# Designing a minibinder for a 4-vinyl reductase domain protein

The target was a 4-vinyl reductase 4VR domain-containing protein from Alphaproteobacteria.

Target sequence: MSSASPPFRERLDWQAQPGQVRDGSVRYMLIRPDALMGAIMRLTPDARDQMLCALHASVLDFGGRSAGNYNKTATRPLVEVVAETAPDLGWGSWTVTRVADAFRIVVEDSPFAAPFALEDAANSPNSVCTPITGMLSAVATIMNGSAVTAVETRCAAHHGGTACHFEISLEHAQ

Starting binder: GERAMRRYLRTLKTLEKFAKNFKKAAERFARRYKESGGNDEEYKELAEYLAKKYKYFKKLYDKYYKEFLREFGLLDD

Predicted starting complex, target first:
Amino acid sequence: MSSASPPFRERLDWQAQPGQVRDGSVRYMLIRPDALMGAIMRLTPDARDQMLCALHASVLDFGGRSAGNYNKTATRPLVEVVAETAPDLGWGSWTVTRVADAFRIVVEDSPFAAPFALEDAANSPNSVCTPITGMLSAVATIMNGSAVTAVETRCAAHHGGTACHFEISLEHAQ
Amino acid sequence: GERAMRRYLRTLKTLEKFAKNFKKAAERFARRYKESGGNDEEYKELAEYLAKKYKYFKKLYDKYYKEFLREFGLLDD
Repeated sequence: MSSASPPFRERLDWQAQPGQVRDGSVRYMLIRPDALMGAIMRLTPDARDQMLCALHASVLDFGGRSAGNYNKTATRPLVEVVAETAPDLGWGSWTVTRVADAFRIVVEDSPFAAPFALEDAANSPNSVCTPITGMLSAVATIMNGSAVTAVETRCAAHHGGTACHFEISLEHAQ
Repeated sequence: GERAMRRYLRTLKTLEKFAKNFKKAAERFARRYKESGGNDEEYKELAEYLAKKYKYFKKLYDKYYKEFLREFGLLDD
């Protein structure tokens, strides 16, 4: 049992078994963002939004299990530990800010938003980074001790630019 | 079969949860706008956006729920 984990990119075992890449018991694969998100963009709007919703839910479920392992050794807020891992996954560059009753996360170059042609996508979804909202929701739930949902408040796929904005609203006295 | 029905029910549950999350988020940003005395237009805009997403996913859920009932013969009575 390690008392401190190395960076994610150093933990990947490219020789675990033929054709597999692993971080312990968790299997990973490399896929191009334009292949994945391009496929989603080819769906009807309803099917596309259903798929994005499913990605949120799946990452929330399975990502929460991985985040729990980081939490065992974390000396900092879990959202900051996960933010340091995100670039190693190719999920963009994450900056976390604590404000009042929330965490705000700015993601530069989200692979989920970047493949969209913003001015040519008249029916583009307002928010496409649902793997990120899934992971942030899992992290927030662990940090809060009860269910908390992250939302994407601004998505580069819709608004242009390179940054996507997210918020985790912490529960407070009401 | 049973596996196909279970996949449908999982999709419906996922859509329902997603819609509910948008509703809760919309209500939170609407509350923040009200608490700002109507001064922070960003909160108003976010609340309206999230409410539209709630309504959209609620409609999508209702659509697929009706399709589920038809697919498995639960509406012909």

All structures and binding effects described here were predicted, and none were measured.

## Round 1

The binder's first mutations were F to Y at position 22 (helix 1), plus Y to F at 64 and E to R at 67 (helix 2). The design ranked lower than the starting baseline. The original residues had made little or no target contact, and the mutant could not be placed reliably, leaving the loss unexplained.

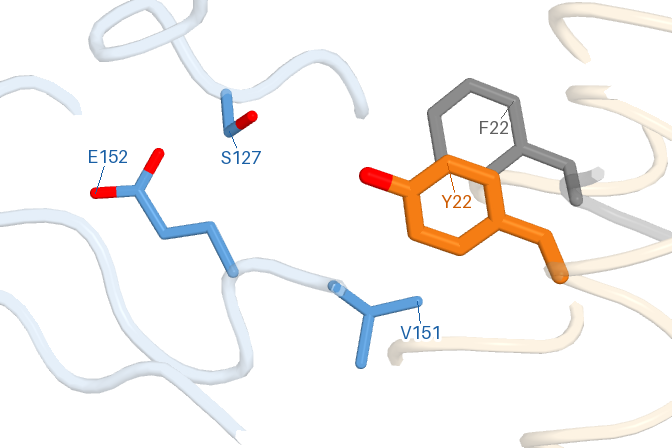
F to Y at position 22, with the old side chain gray, the new one orange, and target S127, V151 and E152 blue. In every panel, a dashed line is a polar contact in that particular model; the text follows the consensus of the predictions, so the two can differ.

## Round 2

Next came T to N at position 11, Y to F at 43 and F to K at 57. Predicted affinity fell. Only F57, on helix 2, had packed appreciably, against target D49. With the mutant's position uncertain, no single mutation could be blamed.

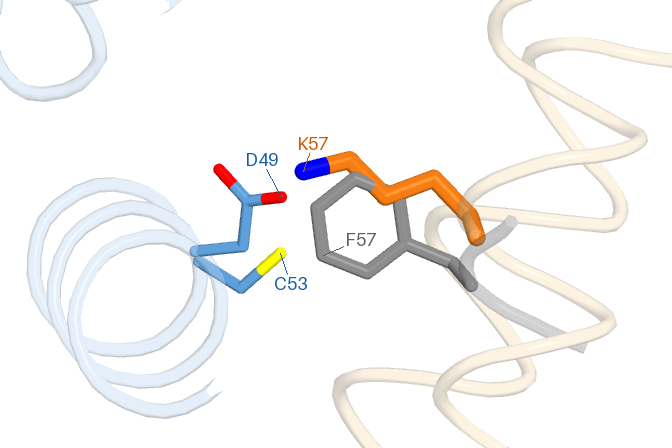
F to K at position 57, with target D49 and C53.

## Round 3

This round combined F to Y at position 18, F to L at 29 and Y to H at 49. The ranking held about level, and the baseline stayed. The new rings preserved existing packing, Y18 against target C53 and H56, and H49 against target N126. L29 only grazed target E167, where the phenylalanine had packed.

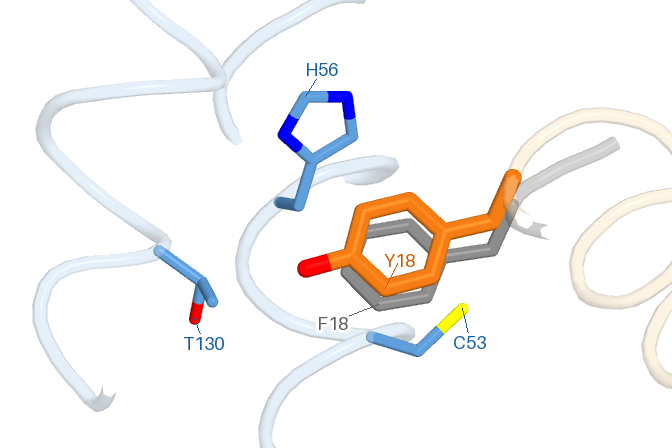
F to Y at position 18, with target C53, H56 and T130.

## Round 4

With T to V at position 11, N to A at 21 and L to T at 46, predicted affinity rose sharply, and all three were carried forward.

On helix 1, A21 still packed against target T149 but lacked the asparagine's hydrogen bond, while V11 made no lasting contact. On helix 2, T46 merely brushed target T153, where leucine had packed. The binder shifted, bringing its Y49 against target H159 and its L50 against T153. Smaller side chains may have allowed a better fit, though no mutation was tested separately.

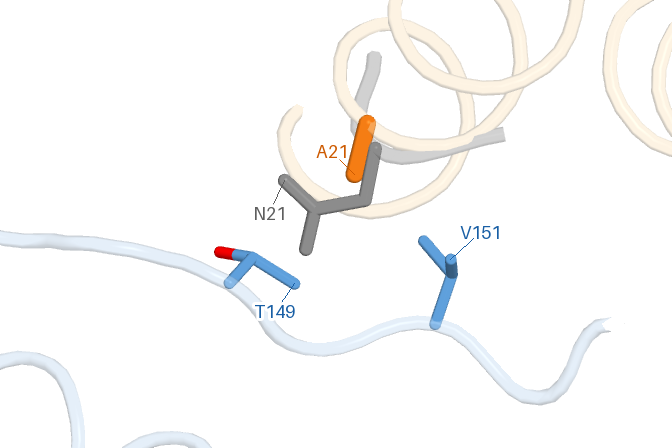
N to A at position 21, with target T149 and V151 and the old binder overlaid on the new pose.

## Round 5

R to Y at position 32, on helix 1, ranked lower than the new baseline. Arginine had formed salt bridges with target D101 and E167, whereas tyrosine only skimmed them. This acidic pair probably needed a positive partner.

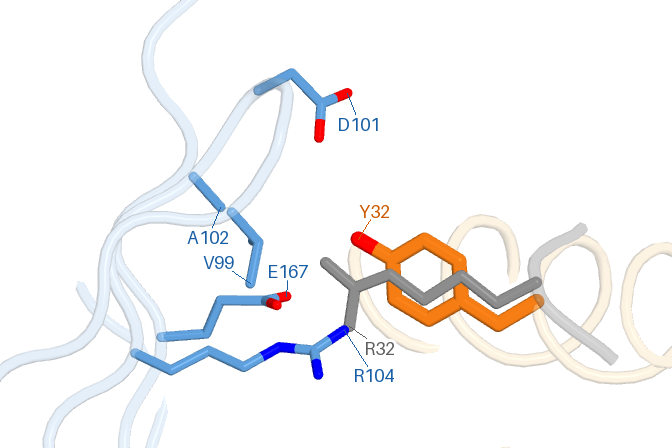
R to Y at position 32, with target D101, R104 and E167.

## Round 6

F to L at position 29, now alone, made the design much less likely to bind, by the model. The helix 1 ring had packed against target T153 and E167, but leucine scarcely reached E167. Round 3 may have tolerated this mutation because F29 had no T153 packing to lose then, or because its companions compensated.

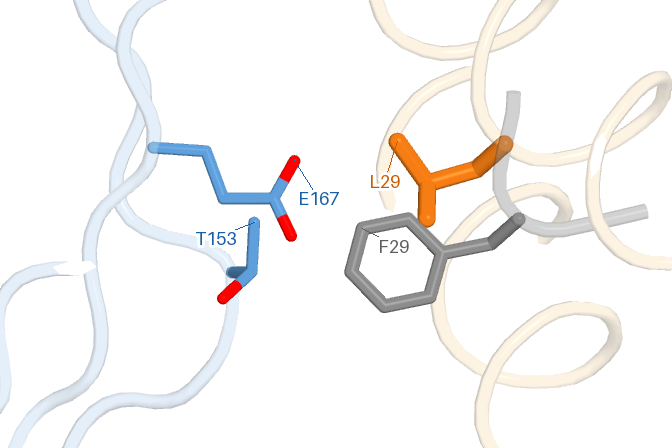
F to L at position 29, with target T153 and E167.

## Round 7

R to H at position 32 ranked far lower. Both salt bridges disappeared, leaving a faint contact with target R104. Histidine is shorter than arginine and mostly uncharged at neutral pH, so this again suggested a need for reach and charge.

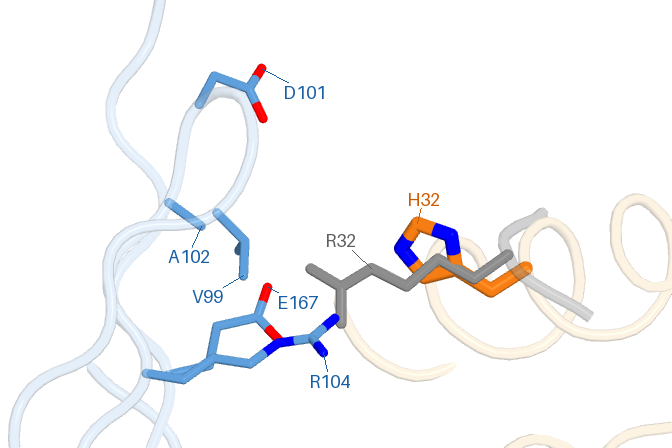
R to H at position 32, with target D101, R104 and E167.

## Round 8

The mutations were F to N at position 18, R to H at 31 and K to S at 53. Predicted affinity fell. The small, polar N18 gave up most of the ring's packing on target C53 and H56. On helix 2, S53 kept a hydrogen bond to target N126 but lost the one to the P125 backbone. Either loss could have mattered, while R31 had hardly engaged the target.

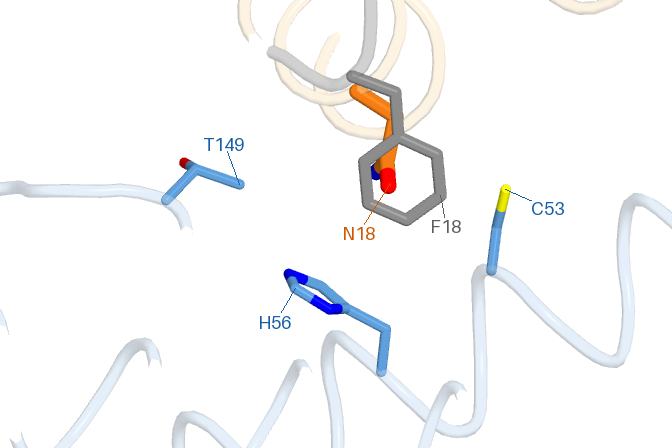
F to N at position 18, with target C53, H56 and T149.

## Round 9

R to Y at position 32 was paired with Y to H at 64 and D to P at 76. The design ranked lower. Y32 hydrogen-bonded to target E167 in place of two salt bridges. H64 kept a hydrogen bond to target Q50 but lost packing there and its contacts with target D46. Loop position 76 remained unengaged. Round 5 suggested that losing the arginine could alone account for a decline.

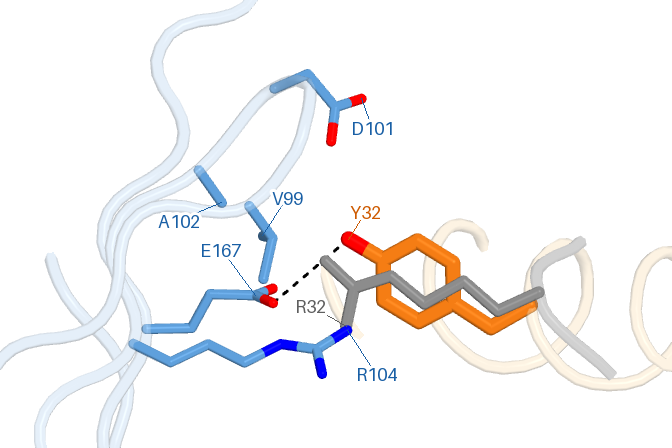
R to Y at position 32, with target D101, R104 and E167.

## Round 10

Helix 1 received L to M at position 15, F to N at 18 and R to P at 32. Predicted affinity fell steeply, and no dependable pose emerged. The original residues had supplied packing around target C53 and two salt bridges. Proline, which lacks a backbone NH, may also have disrupted the helix.

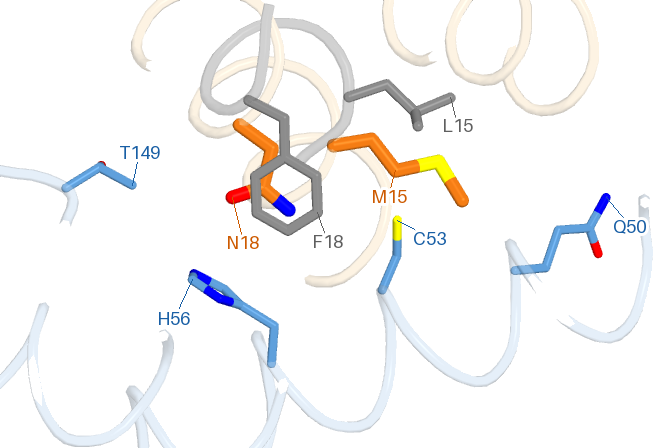
F to N at position 18 and L to M at 15, with target Q50, C53, H56 and T149.

## Round 11

F to Y at position 22, this time alone, ranked higher and entered the baseline. The ring still packed against target V151, and the design gained a hydrogen bond from residue 22 to the backbone of target E152. The added hydroxyl probably helped by satisfying a polar group on that strand. Round 1 had tried it with other mutations, before F22 packed against V151.

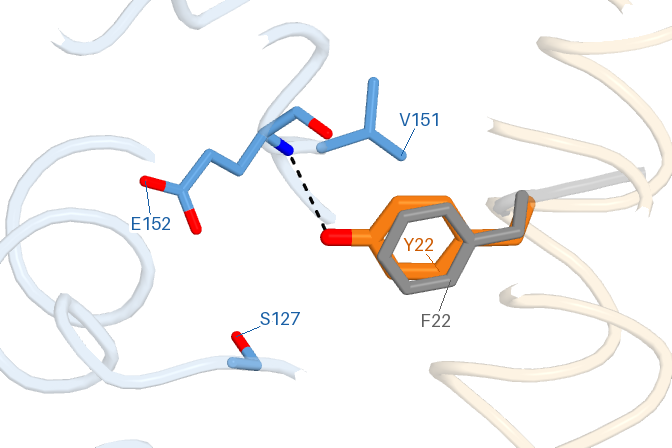
F to Y at position 22, with target S127, V151 and E152.

## Round 12

After Y to N at position 49, on helix 2, the design was less likely to bind, by the model. Tyrosine had packed against target T153 and H159. Asparagine offered a hydrogen bond to the T153 backbone instead, apparently too little to replace a broad ring. Binder K53 also lost its salt bridge with target E152.

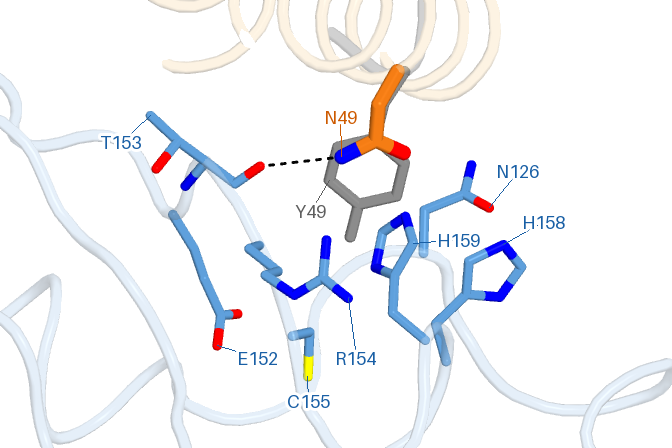
Y to N at position 49, with target E152, T153, H158 and H159.

## Round 13

Together, T to S at position 14, F to N at 29 and Y to T at 49 ranked far lower. S14 lost the packing on target C53, N29 traded ring packing for a hydrogen bond to target E167, and T49 only grazed target T153 and H159. Removing both rings probably cost too much contact surface, consistent with rounds 6 and 12.

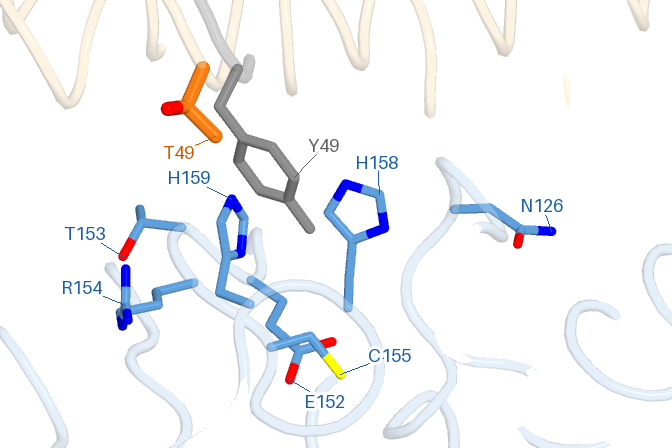
Y to T at position 49, with target T153, H158 and H159.

## Round 14

With F to L at position 18 and Y to F at 64, predicted affinity rose, and both joined the baseline. L18 kept the packing on target H56 but not on C53 or T149, and F64 loosened its contact with target Q50. Meanwhile, binder Y49 gained packing on target H158, and binder L50 on target V151. Those gains may have outweighed the losses, but neither mutation could be credited alone.

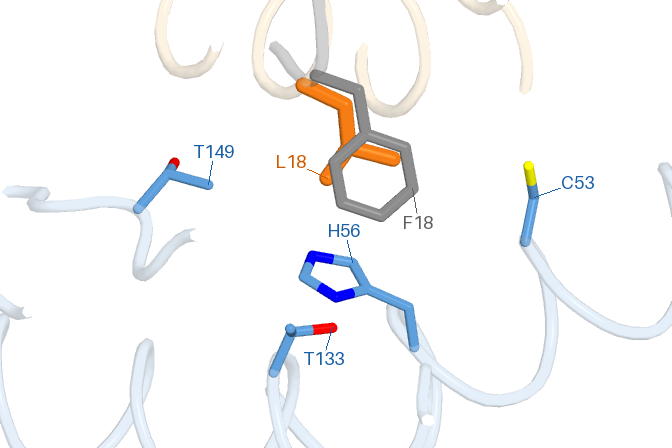
F to L at position 18, with target C53, H56 and T149.

## Round 15

Helix 1 took L to K at position 15, Y to I at 22 and R to S at 28. The design was far less likely to bind, by the model. K15 lost the packing on target C53, and S28 lost the salt bridge to target E167. I22 packed against target T149, giving up V151 and the E152 hydrogen bond. The binder shifted and shed further helix 1 contacts, so the damage may have been shared.

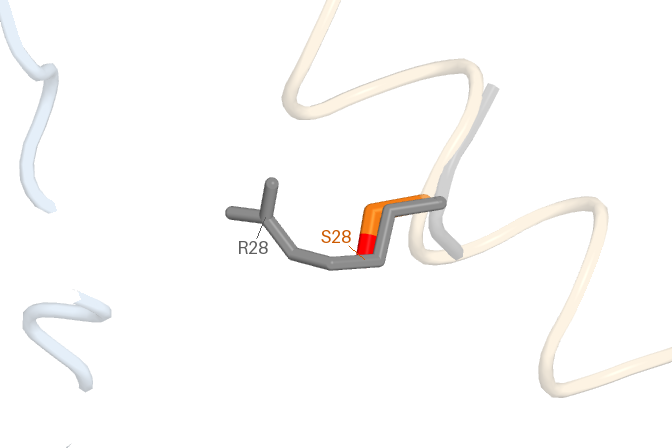
R to S at position 28, with the old binder overlaid on the new pose and no target residue near enough to show.

## What this target wants

The best design came from round 14. It ranked far higher than the start, with a confidently predicted interface.

Final binder: GERAMRRYLRVLKTLEKLAKAYKKAAERFARRYKESGGNDEEYKETAEYLAKKYKYFKKLYDKFYKEFLREFGLLDD

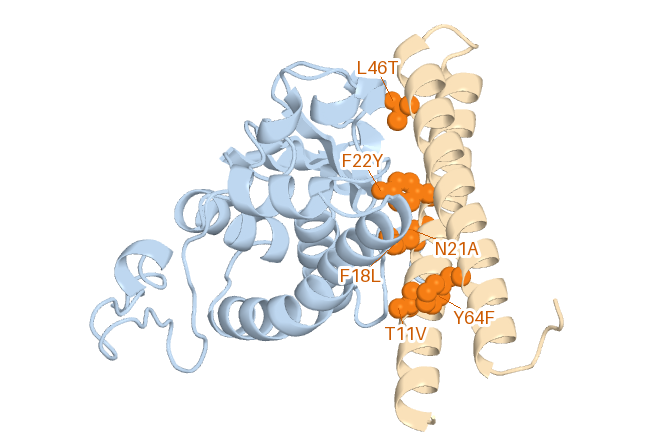
The final complex, with the target pale blue, the binder pale orange and side chains that differ from the start as orange spheres.

The predictions favored large aromatic side chains along the target strand from V151 to T153. Binder Y22 packed on V151 and hydrogen-bonded to the E152 backbone, binder F29 covered T153 and E167, and binder Y49 spanned T153, H158 and H159. Around them, the binder's small A21, A25 and T46 and its hydrophobic L50 completed the packing.

They also favored long, positive side chains opposite the target's acids, most clearly binder R32 against D101 and E167. Binder R28, K53 and K63 paired with target E167, E152 and D46, respectively, though none was tested alone. Along the target's helix, binder L15 and L18 supplied hydrophobic contact with C53 and H56, and binder Y56 and L60 packed on D49.

By these predictions, a designer should avoid removing the positive charge at position 32 or replacing the rings at 29 and 49 with smaller, non-aromatic side chains. Lysine at 15 and asparagine at 18 also looked unpromising, though both appeared only alongside other mutations.